# Fitting a minibinder to the helix and strand of ribosomal protein uS10

A methionine projects from a helix at the heart of this site, with a β-strand running alongside and charged residues nearby. It belongs to the target, the small ribosomal subunit protein uS10 from Pyrobaculum neutrophilum.

Target sequence: MSLASRRKVRIRLYGTNPTDVDQVAREIVDLAKKMGVQVRGPIPLPTRRLMVTVRRAPSGQGYHTFDHWEMRISKRLIDIEASERVLRRLMTIRVPDTVKIELQLI

Starting binder, 65 residues: EKREIIHGNRIHSLESLMNFARIIRDGRDEGLGDGDYTEEVIEILRRRAPQFSEEVFERARRILQ

Computed backbone of the complex, before any changes:
């Protein structure tokens, strides 16, 4: 354990496809294990639901009924040992267009 | 200090590109660097964000100094 490596990087993963999010999460954890660094997670966070209500009007006329559209955002959290080497390697992971990654030094 | 750094296989925005550079810089300021890997970081950014000009990568390099 290096005295200079006491900080952690918190990785937040978001996506509308939970399979893609979990796949990326698995690859990040596998990367950390291969590099011999500490990793915690993936921790599932509450799924965010975004609701949109629209009038049901195929022709744009006279309907009194509504359709509800729902977008679900799956969220995962991973904490890993911070190092520049780990961060550089993190950028090499293949990430589907449906997955977003945020980082935070903690 | 949550910072978006990647969406899909590419870095699509200037903000995300600069955020990654800032995260590396902040880590270096905290003693997390183990050498001068600035050019390796810049090459990673070029591969992830080929749509940007070299002026953008020079800006990122200055952040990493």
């Amino acid at each position: 354990m290096s005295l200079a490596s006491r900080r952690k990087v918190r990785i937040r993963l978001y996506g509308t496809n939970p399979t893609d999010v979990d796949q990326v999460a698995r690859e990040i954890v596998d990367l950390a294990k291969k590099m011999g660094v500490q990793v915690r997670g993936p921790i599932p966070l509450p799924t965010r639901r975004l609701m949109v209500t629209v009038r049901r009007a195929p022709s744009g006329q006279g309907y009194h009924t509504f359709d509800h559209w729902e977008m679900r955002i799956s969220k995962r959290l991973i904490d890993i040992e911070a190092s520049e080497r780990v961060l550089r390697r993190l950028m090499t992971i293949r990430v589907p267009d449906t997955v977003k990654i945020e980082l935070q030094l903690i | 200090e949550k910072r978006e750094i990647i969406h899909g296989n590419r870095i699509h925005s200037l903000e995300s590109l600069m955020n990654f550079a800032r995260i590396i810089r902040d880590g270096r300021d905290e003693g997390l660097g183990d050498g001068d890997y600035t050019e390796e970081v810049i090459e990673i950014l070029r591969r992830r964000a080929p749509q940007f000009s070299e002026e953008v990568f020079e800006r990122a390099r200055r952040i990493l100094q």

At the start, the binder's short strand paired with the target's strand around Ile101, while its two helices lay against the target helix carrying Glu84, Leu87, Arg88 and that methionine, Met91. Each design was made from the best one so far, called the reference, and compared with it. All structures and binding effects here are predictions, not measurements, and may be mistaken.

## 1. I5H and R48W

The binder's Ile5 lay against target Met91 and Leu103 and paired with the Ile101 backbone. Its Arg48, in the second helix, touched Met91 and hydrogen-bonded to the backbone of Met91 and Ile93. Predicted binding was much weaker after these changes, and no reliable complex emerged. Histidine is more polar than isoleucine, and tryptophan cannot reproduce arginine's hydrogen bonding, so either could have been responsible.

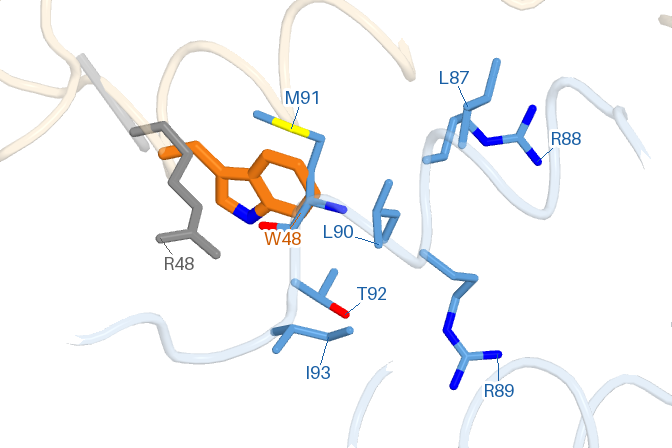
R48W overlaid on the reference pose near target Met91 and Ile93, with the old side chain gray, the new one orange and target residues blue. Only one of the repeated predictions is pictured each time, with dashes for its possible hydrogen bonds; the text goes by what most predictions agree on, which may be fewer bonds.

## 2. H7D, E30D and L32D

Aspartate replaced the binder's His7, which contacted target Lys100 and the Asp97 backbone; Glu30, which formed a salt bridge with target Arg7; and Leu32, which rested on target Ala82. This design was predicted to bind far worse and could not be placed with confidence. The short acidic side chains may have been unable to reach or cover the same surfaces.

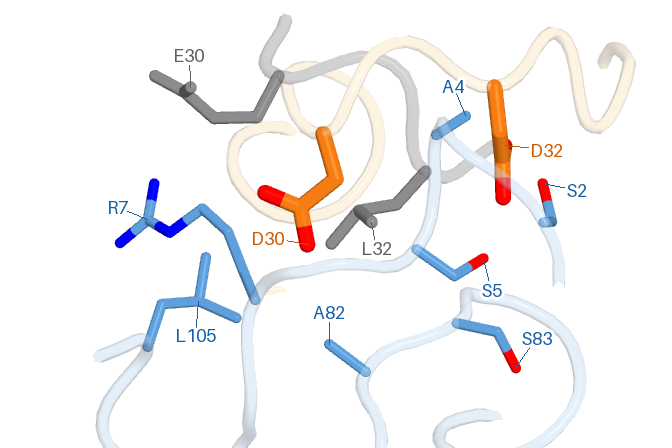
L32D and E30D overlaid on the reference pose, with target Arg7, Ala82 and Ser83.

## 3. I6Q and G8Y

In the binder's strand, Ile6 nestled among target Met91, Val95 and Ile101. Just beyond it, Gly8 made a backbone hydrogen bond to target Val99. Changing both weakened predicted binding sharply and left the pose uncertain. Glutamine probably suited the hydrophobic patch poorly, and tyrosine may have crowded the closely approaching backbones.

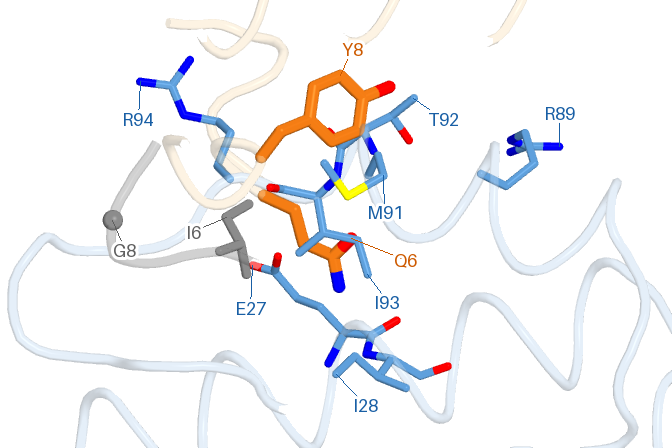
G8Y and I6Q on the reference pose, near target Met91, Ile93 and Arg94.

## 4. K2P, I23M and G35P

The binder's Lys2 sat near the like charge of target Arg12, Ile23 in the first helix touched target Leu103, and Gly35 had no lasting contact. Predicted binding was stronger, and this design became the reference.

Met23 reached both Leu103 and Leu105 of the target, while the prolines made little or no contact. The strand pairing shifted, and binder Glu1 and Arg3 gained salt bridges to target Arg7 and Glu102, respectively. Relief of charge repulsion may have helped, though no change was tested alone.

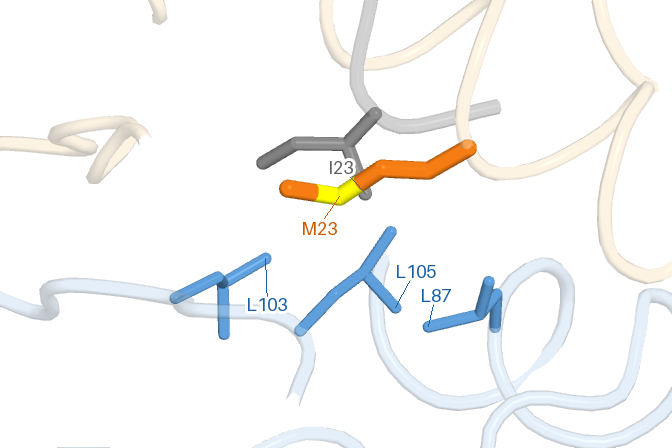
I23M beside target Leu87, Leu103 and Leu105.

## 5. N9W and G27S

Both binder residues had hydrogen-bonded to the target's backbone, Asn9 from a loop to Val95 and Gly27 from the first helix to Glu84. The design was predicted to bind much worse, with no dependable arrangement of the chains. Exchanging a compact amide for a bulky indole is a plausible cause, but the serine cannot be excluded.

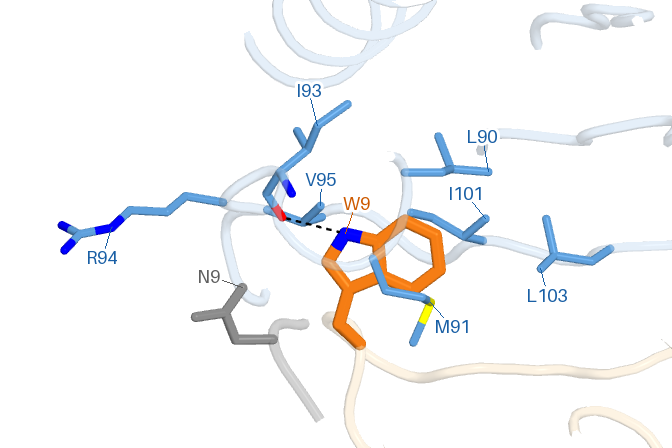
N9W with target Ile93, Arg94 and Val95.

## 6. M23Y and I44W

Aromatic residues replaced the binder's Met23, which lay on target Leu103 and Leu105, and Ile44, which reached from the second helix to target Arg88, Met91 and Thr92. Predicted binding fell steeply. The complex was too uncertain to inspect, but the large rings may have held the binder's helices away from the target.

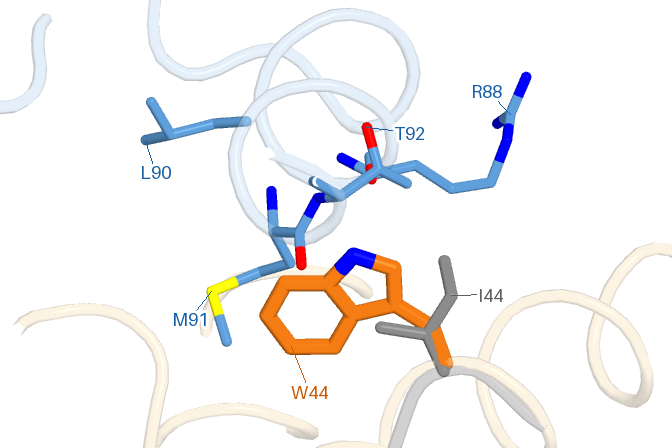
I44W superimposed on the reference pose, facing target Arg88, Met91 and Thr92.

## 7. E4N, I6Y and R48F

The binder's Glu4 and Ile6 paired through their backbones with target Leu103 and Ile101. Ile6 also touched target Met91, whose backbone was held by binder Arg48. Here too, predicted binding was far weaker, without a credible pose. Phenylalanine has no side-chain hydrogen-bond donor, which offers one explanation, although the strand changes may also have mattered.

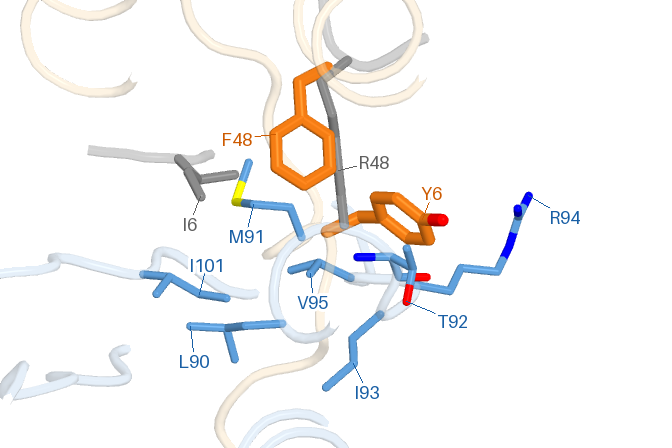
R48F and I6Y on the reference pose, around target Met91, Ile93 and Ile101.

## 8. E4V, M23I and D26Q

In the reference, Glu4 paired with the target's Leu103 backbone, Met23 covered target Leu103 and Leu105, and Asp26 made no persistent contact. The new design was predicted to bind much better and took over as the reference.

Val4 kept the backbone bond and added packing against Leu103, while Gln26 reached Leu105. The restored Ile23 only grazed target Leu87 and Leu105. Valine favors strands and suits a leucine neighbor, so it is a likely contributor, but the gain belongs to the changes as a group.

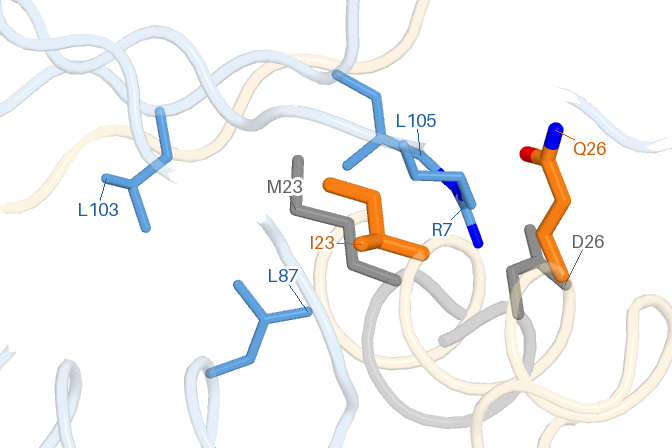
M23I and D26Q near target Leu87, Leu103 and Leu105.

## 9. G8L and I44E

The binder's Gly8 was bonded to the target's Val99 backbone, and Ile44 leaned on target Arg88 and Met91. Replacing them made predicted binding much weaker, and the binder found no convincing position. Leucine may have lacked room in the loop, while glutamate would have brought a charge against the nonpolar methionine.

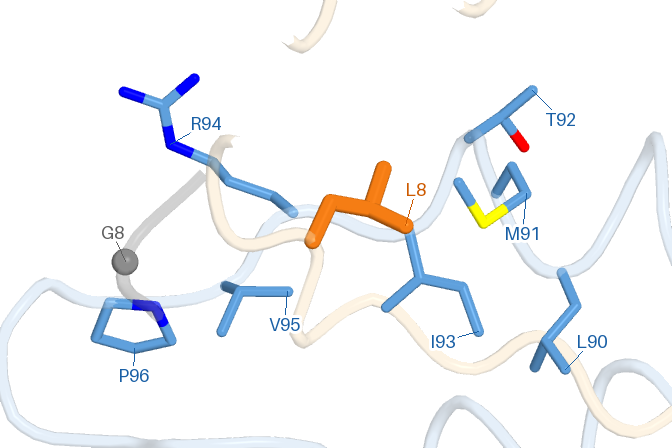
G8L overlaid on the reference pose, near target Arg94, Val95 and Pro96.

## 10. F20L and R48N

From the binder's first helix, Phe20 spanned target Leu87 and Met91, while Arg48 bonded to the target backbone at Met91 and Ile93. This design was predicted to bind worse. Leu20 retained only Met91, and Asn48 kept the bond to Met91 but missed Ile93. Binder Asn9 picked up Ile93, but Ile24 lost target Leu87. Both replacements were probably too short to do the whole job.

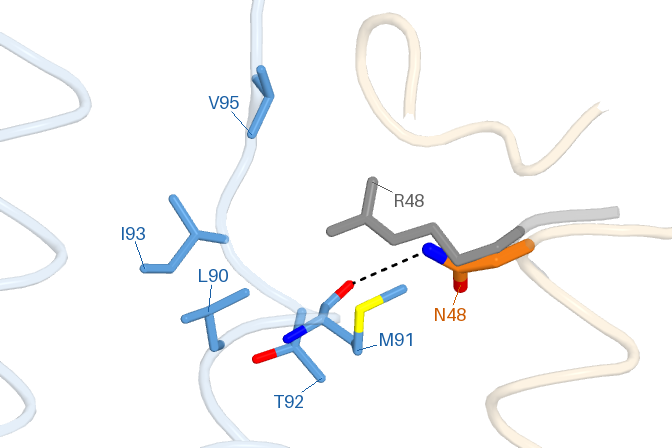
R48N beside target Met91, Thr92 and Ile93.

## 11. D34Y and E40Q

Asp34, in the loop between the binder's helices, made a backbone hydrogen bond to target Glu84, and binder Glu40 formed a salt bridge with target Arg88. Predicted binding dropped a long way. Tyr34 made no stable contact and Gln40 scarcely reached Arg88. Removing both acids may have left that arginine without a countercharge.

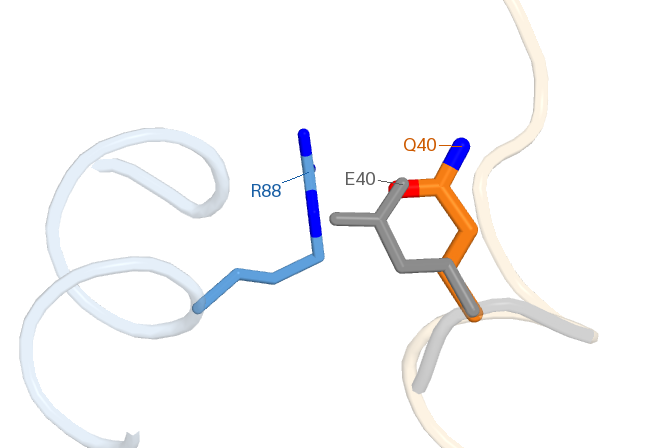
E40Q opposite target Arg88.

## 12. I6V and G33Y

The binder's Ile6 sat against target Met91, and its loop residue Gly33 brushed target Glu84. The result was weaker predicted binding. Val6 preserved both the Met91 contact and the backbone bond to target Ile101, Tyr33 had no regular partner, and contacts even appeared elsewhere. The contacts therefore do not explain the loss.

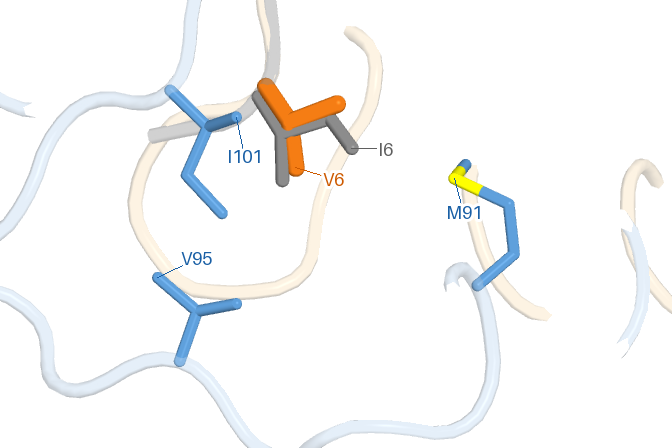
I6V among target Met91, Val95 and Ile101.

## 13. N9Q, I24V and R28G

The binder's Asn9 bonded to the target's Val95 backbone. In the first helix, Ile24 touched target Glu84 and Leu87, and Arg28 formed a salt bridge with Glu84. The design was predicted to bind far worse, and its placement was unreliable. Glycine would remove the salt bridge and could loosen the helix, while the other changes altered side-chain reach.

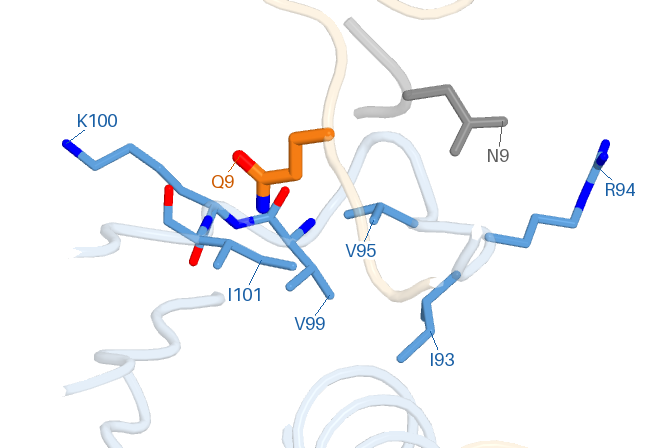
N9Q set on the reference pose, near target Arg94, Val95 and Val99.

## 14. I6W, G8H and D34R

The backbones of binder Ile6, Gly8 and Asp34 bonded to target Ile101, Val99 and Glu84, respectively, and Ile6 also touched Met91. Predicted binding was much weaker with these replacements.

Trp6 kept its backbone bond and spread over target Leu90, Met91, Val95 and Ile101. However, His8 traded the Val99 bond for contact with target Asp97, and Arg34 disengaged. Broader hydrophobic contact apparently did not make up for the lost hydrogen bonds.

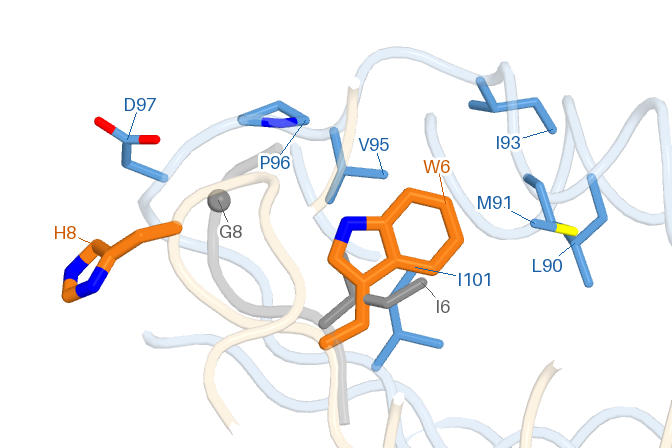
I6W and G8H with target Met91, Val95, Asp97 and Ile101.

## 15. I6V and E40K

This design shortened the binder's Ile6, beside target Met91, and reversed the charge of Glu40, the partner of target Arg88. It was predicted to bind worse. Val6 kept the same contacts, but Lys40 now lay against a like charge. Binder Asp34 took up a salt bridge with Arg88, while Arg28 lost its bridge to target Glu84. Repulsion is a reasonable suspect, although valine was also present in design 12.

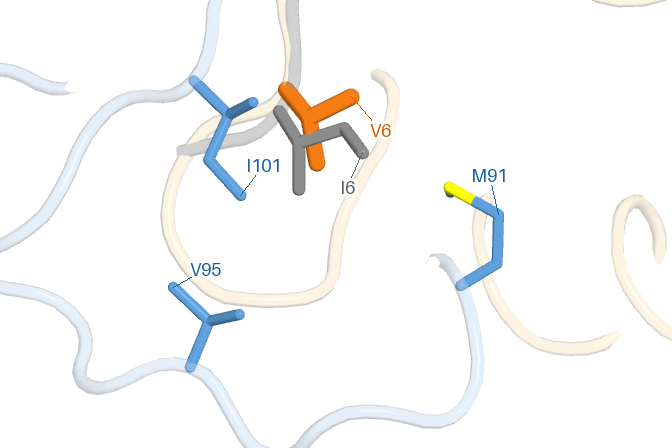
I6V next to target Met91, Val95 and Ile101.

## 16. D34L, E40Y and I44V

The binder's Asp34 had contacted target Glu84, Glu40 had paired with target Arg88, and Ile44 had rested on Arg88 and Met91. Predicted binding was far weaker, and no trustworthy pose remained. As in design 11, both acids near Arg88 were gone, and the smaller valine may have thinned the packing as well.

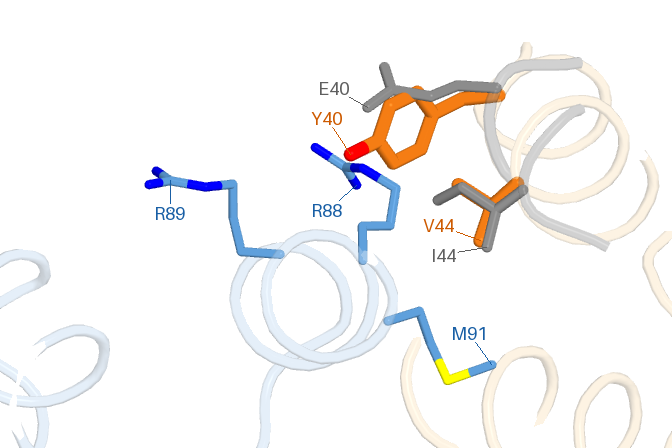
E40Y and I44V overlaid on the reference pose, with target Arg88 and Met91.

## 17. G27L and E40D

In this reference, Gly27 in the first helix had no consistent target contact, while Glu40 held its salt bridge to target Arg88. The design was predicted to bind better, and both changes were carried forward.

Leu27 settled against target Ala82, Ser83, Leu87 and Leu105. Asp40 hardly touched Arg88, but binder Asp34 formed a salt bridge with it instead. Leucine probably filled an empty space and steadied the helix, though its effect was not separated from that of Asp40.

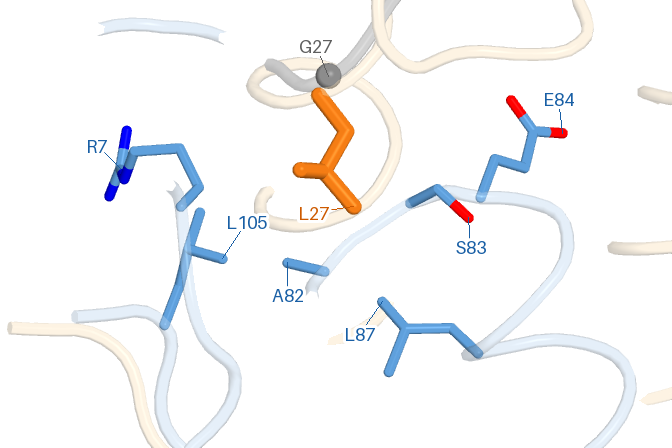
G27L among target Ala82, Ser83, Leu87 and Leu105.

## 18. I6Y, L27H and Y37D

The binder's Ile6 touched target Met91, Leu27 occupied the space by target Leu87 and Leu105, and Tyr37 lay against target Arg88. Changing them gave much weaker predicted binding.

Yet Tyr6 retained Met91, His27 hydrogen-bonded to the target's Ala82 backbone, and Asp37 formed a salt bridge with Arg88. Losses elsewhere included the backbone bond from binder Asn9 to target Val95. The contacts do not readily explain so large a drop, though burying a polar histidine among leucines may have been costly.

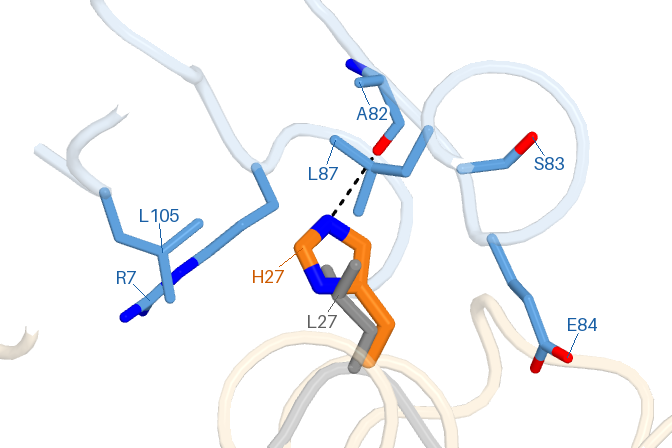
L27H with target Arg7, Ala82, Leu87 and Leu105.

## The overall best and the preferences of the site

Design 17 ranked highest and was predicted to bind far better than the start. It carried K2P, E4V, D26Q, G27L, G35P and E40D, with position 23 back at isoleucine.

Final sequence: EPRVIIHGNRIHSLESLMNFARIIRQLRDEGLGDPDYTEDVIEILRRRAPQFSEEVFERARRILQ

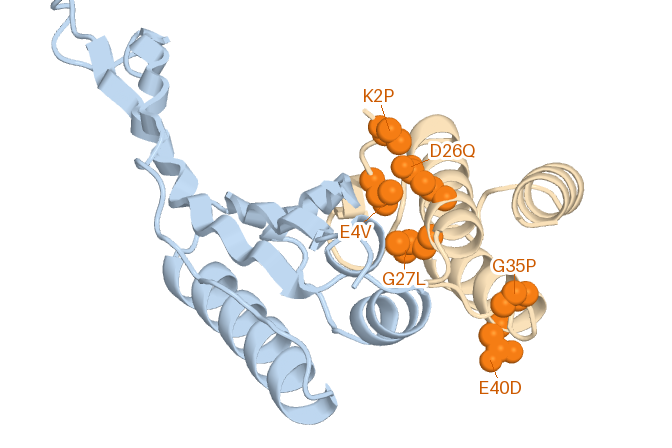
The whole final complex, with the target pale blue, the binder pale orange and side chains that differ from the start as orange spheres.

The predictions favor a binder whose strand and adjoining loop follow the target backbone from Val95 to Leu103. That segment did best with β-branched hydrophobic residues, Val4 and Ile6, followed by glycine at 8 and the compact amide of Asn9. Around target Met91, they favor nonpolar cover from binder Ile6, Phe20 and Ile44, with the long donor Arg48 reaching the backbone of Met91 and Ile93.

The target's Leu87 and Leu105 were best met by aliphatic side chains at binder positions 23, 24 and 27. At the rim, the favored arrangement set binder Arg28 against target Glu84, binder Glu30 against target Arg7, and an acid at 34 or 40 against target Arg88.

The predictions argue against aromatics at binder positions 6, 44 and 48, bulky residues at 8 and 9, charge at 44, a positive residue at 40, and removal of both acids near Arg88. Because every design combined changes, these preferences are inferences from the series as a whole.